# An antibody Fv against the peptide chaperone PqqD

Target, pyrroloquinoline quinone biosynthesis peptide chaperone PqqD from Pseudomonadota: MDNESSAPDQPTLHRAFHVNSHYRLQWEEAQQCHVLLYPEGMVRLSATATEILQRCLEPVTLSALVTRLCAAFADAPADVIAQDVEEFVADALQQGWLVDAG

Starting Fv, numbered sequentially along each chain: VH: QVQLVQSGGGVVQPRRSLRLSCAASGFTFSNIAMHWVRQAPGKGLEWVAVIWHDGSKKYYADSVKGRFTVSRDNSKNTLYLQMNSLRAEDTSVYYCAREFPIIDYNTGTETFLATWGQGTLVTVSS VL: QPVLTQPPSASGSPGQRVTISCSGSSSIIDGSTVNWYQQLPGTAPKLLIYSFSSRPSGVPDRFSGSKSGTSASLAISGLQSEDEAVYYCAAEGSSGESPRVFGGGTKLTVL

A model of the two together, with the target as the first chain:
Amino acid sequence: MDNESSAPDQPTLHRAFHVNSHYRLQWEEAQQCHVLLYPEGMVRLSATATEILQRCLEPVTLSALVTRLCAAFADAPADVIAQDVEEFVADALQQGWLVDAG
Amino acid sequence: QVQLVQSGGGVVQPRRSLRLSCAASGFTFSNIAMHWVRQAPGKGLEWVAVIWHDGSKKYYADSVKGRFTVSRDNSKNTLYLQMNSLRAEDTSVYYCAREFPIIDYNTGTETFLATWGQGTLVTVSS
Amino acid sequence: QPVLTQPPSASGSPGQRVTISCSGSSSIIDGSTVNWYQQLPGTAPKLLIYSFSSRPSGVPDRFSGSKSGTSASLAISGLQSEDEAVYYCAAEGSSGESPRVFGGGTKLTVL
């Protein structure tokens, strides 16, 4: 994963992050999905993205997040969950959906 | 809160020029496409122009193409409409409006005009 | 040019239900979403419904939108005198042409 290579500071494993308060995670009835709502627009979320982000409303570390998701989705391979969550979190931090809990 | 505040209207003679302004606040102006829509007295809404977030593309209704130029200054959060060679049929209330995208990384983005300015009357009469 | 067709007028008594239609080609109605705008006398249009049926925050639930075939509809239940306005449907136009297409508007009179 390119954003996980030898780059200095891999903040996702040990640092806490949470959903950026610029966004509101909510169910949107007409879209039949959860969305991230913000002043400029709306992002429709997949079921997988929703499951991850719902667990990030309060500060959480990557390792705790992966553990919780593996427990919730025990019939999926844990290493696949871990990789998918790590990729999603890295992208969400880059997009500003998630922010470090400082 | 999202706001669009318009200025620059007035009474002008045919074949003259006028520039309208629309000042934006409450959102990241440089990320959003902007539109002009007009309404002649007693008539319906007519789309006039759009400018992309970075100004790279502009599209115009056939009725104004070649005479009107839409532009933006993202450092001032301001949208403009330069109206040249004005005609009596250009008499309208002009509205600016901003897009609101619904982004879906799988199926693409749909948009609508969520926020409108208060409108600016342009009267073209001799 | 794509066209969205609305009846020019509609009317109802207080408390009644009124439905306003918006017809277009399948390329518009199936290829994009329909939005509805309310324009009270002397004011700018205000978004009322987006994505056929979604209500923005602050829009009363007596306003509803729907799609059927090549038509979209706006329904107003529990009609009130303050609902007297012109209602426009709108959609995205074809790529590279008119990016926004408006219906002709429906003037709603509350009797």

None of these binders was made or tested, so every structure and binding effect is a computed prediction.

## Heavy CDR3 along the target strand

Round 1. What happens with heavy Ile32→Tyr, Pro101→Asn and Ile102→Val?

Prediction: The variant comes out far behind the starting design, which remains the current lead. Originally, heavy Ile32 rests against target Glu40, heavy Pro101 against target Gly41, and heavy Ile102 against target Met42 and Arg44. The variant cannot be placed reliably, so its contacts are unknown. Enlarging one side chain while shortening another may spoil the fit.

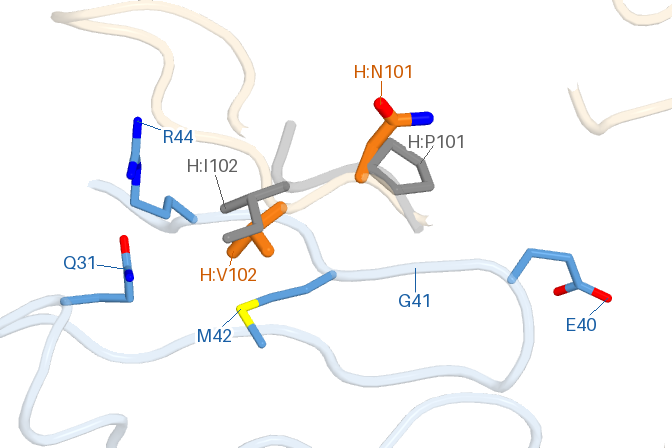
Heavy Pro101→Asn and Ile102→Val are overlaid on the earlier pose near target Gly41, Met42 and Arg44, with old side chains gray, new ones orange and target residues blue. In every panel, a dashed line is a polar contact in that particular model; the text goes by what most predictions agree on, which may be fewer bonds.

Round 2. How does heavy Pro101→Glu fare with light Ile29→Phe and Gly96→Leu?

Prediction: These substitutions are predicted to improve binding greatly, and all three enter the current lead. Heavy Glu101 keeps proline's backbone hydrogen bond to target Met42, adds one to target Glu40, and both lies against and hydrogen-bonds to target Tyr38. Unlike proline, glutamate offers a backbone NH and a long polar side chain, a pairing that plausibly suits this site. Neither light residue makes steady contact, though their contribution cannot be separated.

Elsewhere, heavy Asn31 gains packing against target Glu40, while heavy Thr28 loses its packing and side-chain hydrogen bond there. Heavy Glu110 loses its salt bridge to target Arg44.

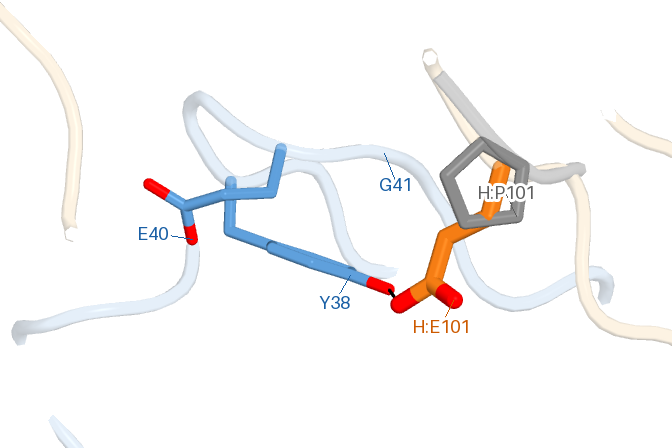
Heavy Pro101→Glu is shown with target Tyr38, Glu40 and Gly41.

Round 3. What follows from heavy Phe100→Ile, Glu101→Tyr and Asp104→Glu?

Prediction: The variant falls far behind the current lead and is set aside. In the lead, heavy Phe100 covers target Glu40, Gly41 and Met42, and heavy Asp104 forms a salt bridge with target Arg44. No dependable pose emerges afterward. Isoleucine may cover the strand less well than a flat ring, and glutamate at heavy 104 keeps the charge but could misplace it.

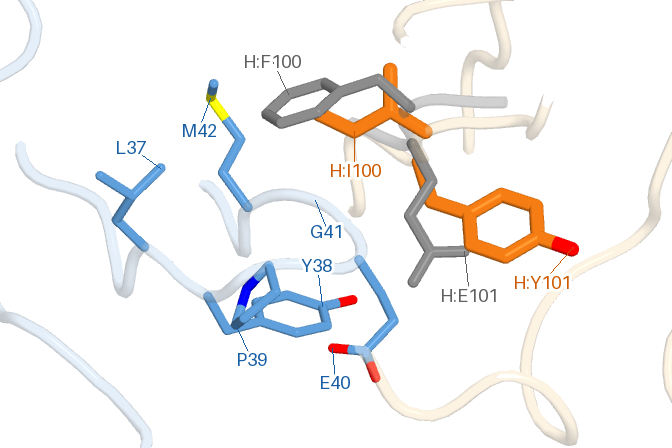
Heavy Glu101→Tyr and Phe100→Ile appear beside target Leu37 through Met42.

Round 4. What about heavy Glu99→Gly, Glu101→Ala and Asp104→Glu?

Prediction: This set is predicted to impair binding severely, so the lead stands. Heavy Glu99 only grazes target Glu40, but glycine could loosen the loop. Alanine at heavy 101 cannot supply the side-chain hydrogen bond to target Tyr38. With the variant's placement uncertain, either explanation is an inference.

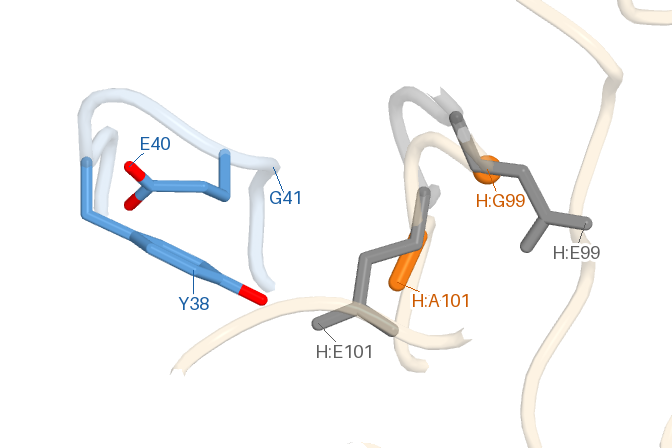
Heavy Glu101→Ala and Glu99→Gly are drawn with target Tyr38, Glu40 and Gly41.

Round 5. How does binding respond to heavy Phe100→Ala and Tyr105→Arg with light Ser54→Gln?

Prediction: A large loss of binding is expected, and nothing is kept. In the lead, heavy Tyr105 sits against target Val43 and Trp97 and hydrogen-bonds to target Gln95, while light Ser54 bonds to the backbone of target Ala30. The variant has no convincing pose. Removing two aromatic rings and bringing a charge to a largely nonpolar patch probably costs packing.

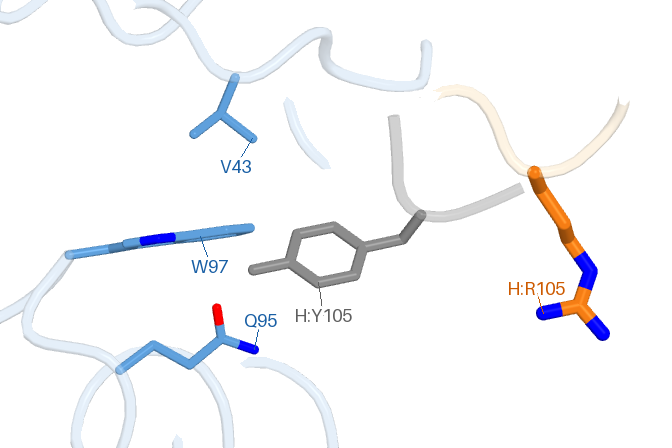
Heavy Tyr105→Arg is overlaid on the earlier pose beside target Val43, Gln95 and Trp97.

## Around target Pro39 and Glu40

Round 6. What do heavy Asn31→Lys and Phe100→Lys do?

Prediction: The pair comes out far behind and is dropped. Heavy Asn31 hydrogen-bonds to target Glu40 in the lead, and both original side chains pack against it. Lysines might seem natural partners for that acid, yet no reliable complex is modelled. Shape may matter more here than opposite charge.

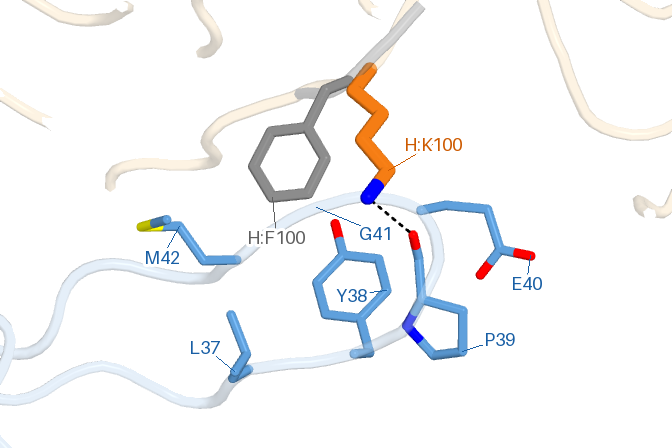
Heavy Phe100→Lys is shown with target Leu37 through Met42.

Round 7. Where do heavy Ile32→Tyr and Arg98→Trp leave the design?

Prediction: Far behind the current lead, which is retained. Beforehand, heavy Ile32 touches target Glu40, and heavy Arg98 hydrogen-bonds to the backbone of target Pro39. Two bulky rings could crowd this target loop, although their positions are unresolved.

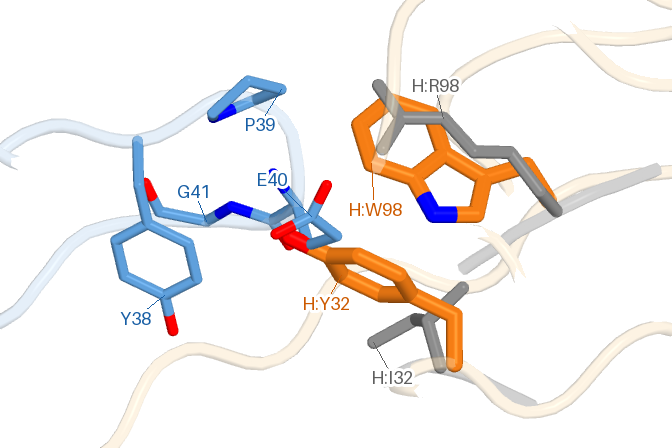
Heavy Ile32→Tyr and Arg98→Trp are overlaid on the earlier pose near target Pro39 and Glu40.

Round 8. What comes of heavy Gly26→Val and Ile103→Tyr with light Ser54→Arg?

Prediction: They are predicted to impair binding sharply and are discarded. In the lead, heavy Ile103 makes backbone hydrogen bonds with target Met42 and Arg44 and leans on target Val43, whereas heavy Gly26 merely brushes target Pro39. The variant finds no trustworthy pose. Tyrosine may push the paired backbones apart, and light Arg54 may forfeit serine's bond to target Ala30.

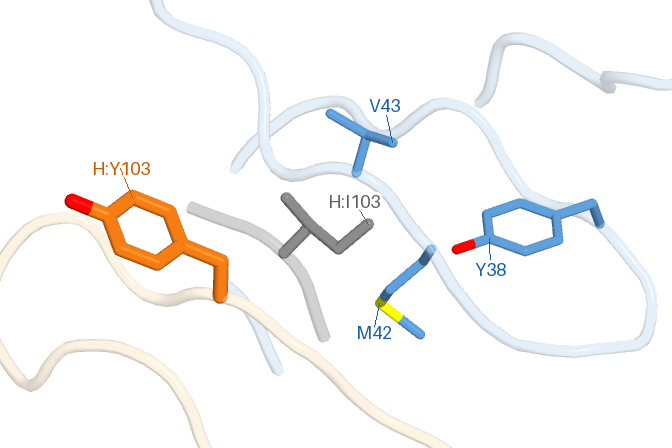
Heavy Ile103→Tyr is overlaid on the earlier pose with target Tyr38, Met42 and Val43.

Round 9. How do heavy Arg98→Ser and Asn106→Glu fare with light Pro56→Ala?

Prediction: The variant comes out ahead and becomes the current lead. Heavy Ser98 gives up arginine's hydrogen bond to target Pro39, and the other two positions have no steady target contact before or after. That bond appears dispensable, but the contacts do not explain the gain.

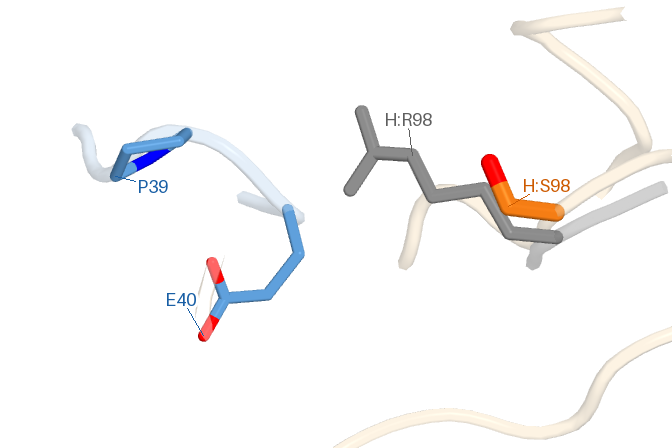
Heavy Arg98→Ser appears with target Pro39 and Glu40.

Round 10. What happens with heavy Ile32→Tyr, Ser98→Arg and Glu101→Leu?

Prediction: Modelled binding is greatly impaired, and the lead is unchanged. Leucine cannot reproduce heavy Glu101's hydrogen bond to target Tyr38, and tyrosine may again crowd target Glu40. The new contacts are unknown. Since earlier leads carry heavy Arg98, its return alone seems an unlikely cause of so large a drop.

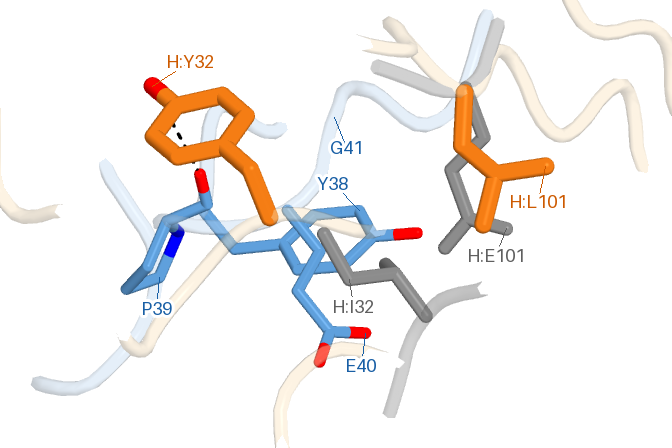
Heavy Glu101→Leu and Ile32→Tyr are drawn beside target Tyr38 through Gly41.

## The light chain and heavy CDR3

Round 11. What is the effect of light Gly93→Leu and Arg100→Gly?

Prediction: The pair is predicted to improve binding, and both join the current lead. Neither light CDR3 position contacts the target steadily, before or after. An indirect effect on loop shape is possible, but the contacts offer no explanation.

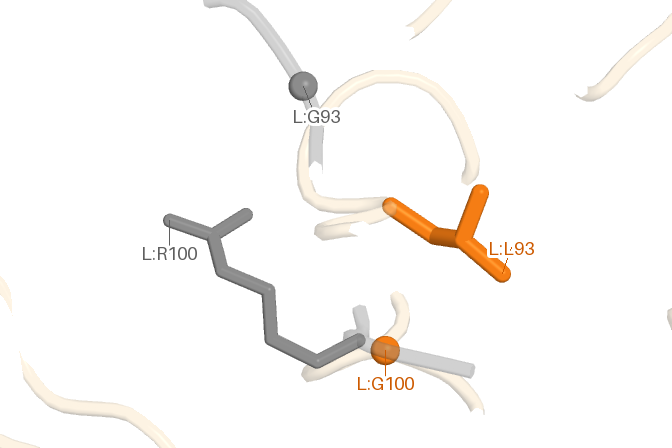
Light Gly93→Leu and Arg100→Gly are shown with the old binder overlaid on the new pose and no target residue near enough to draw.

Round 12. What about heavy Glu99→Lys and Ile102→Val?

Prediction: This variant lands far behind and is not kept. Heavy Val102 still meets target Met42 and Arg44 but loses isoleucine's contact with target Gln31. Heavy Lys99, like the glutamate, only skims target Glu40. Heavy Asn31 and Ile32 also stop packing against target Glu40, as does heavy Glu101 against target Tyr38. The shorter side chain, the charge reversal or both may shift how the loops sit.

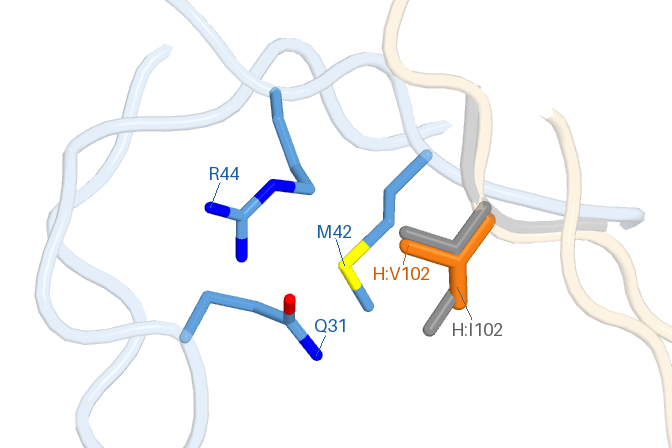
Heavy Ile102→Val is shown with target Gln31, Met42 and Arg44.

Round 13. How does the design respond to heavy Phe100→Asn, Asp104→Trp and Tyr105→Phe?

Prediction: Binding is predicted to suffer greatly, so the lead stays. Heavy Asn100 lacks the ring that covers target Gly41, heavy Trp104 the charge that pairs with target Arg44, and heavy Phe105 the hydroxyl for target Gln95. Any of these could matter, and there is no reliable pose to consult.

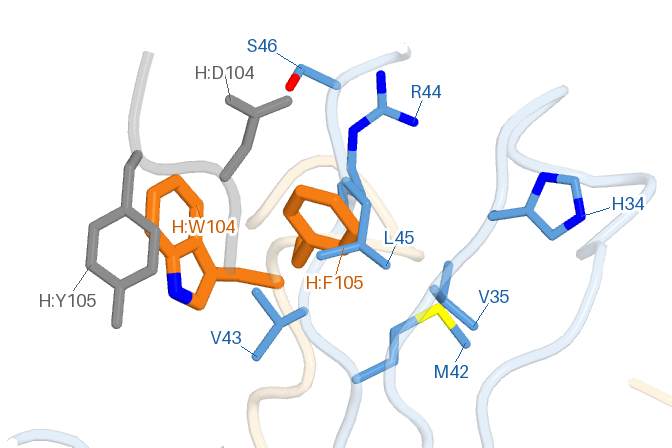
Heavy Asp104→Trp and Tyr105→Phe are overlaid on the earlier pose near target Met42, Val43 and Arg44.

Round 14. What follows from heavy Glu101→Asn and Ile102→Gln with light Tyr50→Val?

Prediction: The set comes out far behind and is dropped. In the lead, light Tyr50 hydrogen-bonds to target Gln31, which valine's side chain cannot do. Heavy Asn101 may fall short of target Tyr38, and polar heavy Gln102 may suit target Met42 poorly, though the variant's placement is uncertain.

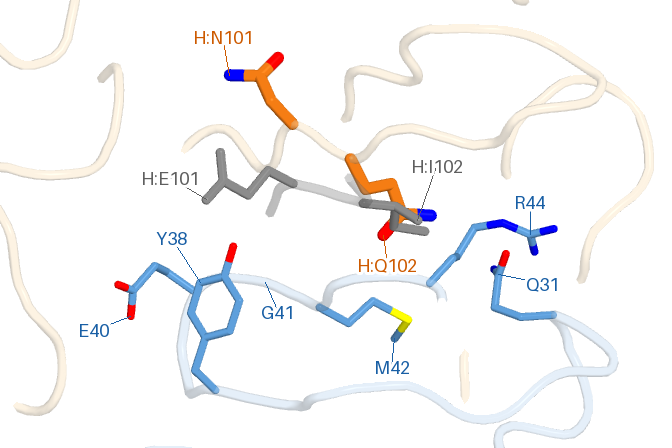
Heavy Glu101→Asn and Ile102→Gln are overlaid on the earlier pose near target Gln31, Tyr38, Met42 and Arg44.

Round 15. What do heavy Phe100→Leu and Glu101→Asn do with light Tyr50→His?

Prediction: They are predicted to impair binding strongly, leaving the lead in place. Heavy Leu100 remains nonpolar, and heavy Asn101 and light His50 can still hydrogen-bond, yet no credible pose results. Each is smaller than its predecessor and may reach less well toward target Met42, Tyr38 and Gln31, respectively.

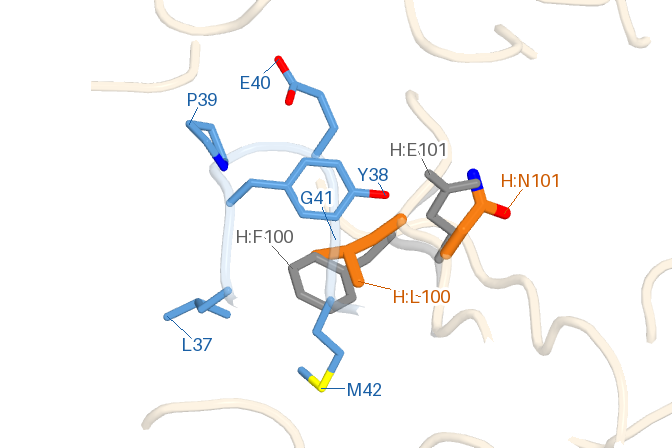
Heavy Glu101→Asn and Phe100→Leu appear with target Leu37 through Met42.

## The whole interface

The best design is the lead from round 11, far ahead of the start in the prediction. It carries heavy Arg98→Ser, Pro101→Glu and Asn106→Glu, with light Ile29→Phe, Pro56→Ala, Gly93→Leu, Gly96→Leu and Arg100→Gly.

Its sequence: VH: QVQLVQSGGGVVQPRRSLRLSCAASGFTFSNIAMHWVRQAPGKGLEWVAVIWHDGSKKYYADSVKGRFTVSRDNSKNTLYLQMNSLRAEDTSVYYCASEFEIIDYETGTETFLATWGQGTLVTVSS VL: QPVLTQPPSASGSPGQRVTISCSGSSSIFDGSTVNWYQQLPGTAPKLLIYSFSSRASGVPDRFSGSKSGTSASLAISGLQSEDEAVYYCAAELSSLESPGVFGGGTKLTVL

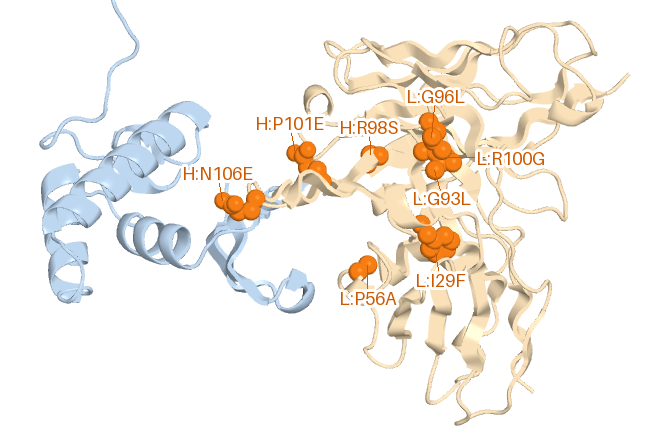
The final complex shows the target in pale blue and the binder in pale orange, with side chains that differ from the start as orange spheres.

The predictions favor a heavy CDR3 whose backbone pairs with target Glu40, Met42 and Arg44 through heavy 101 and 103. Along that loop, they favor an aromatic ring at heavy 100, glutamate at 101 reaching target Tyr38, and nonpolar isoleucines at 102 and 103. Heavy Asp104 supplies a short acid for target Arg44, and heavy Tyr105 a ring for target Val43 and Trp97 with a hydroxyl for target Gln95. Around this core, heavy Phe27, Thr28, Asn31 and Ile32 hold target Glu40 through packing and hydrogen bonds, and light Tyr50 bonds to target Gln31.

The predictions disfavor combinations that remove the ring at heavy 100, replace heavy Glu101, Ile102 or Asp104, or put tyrosine at heavy 32 or 103. They leave more freedom at heavy 98 and at light positions away from the target. Because every round changes several residues, these preferences are inferred from combinations, and no single substitution's effect is isolated.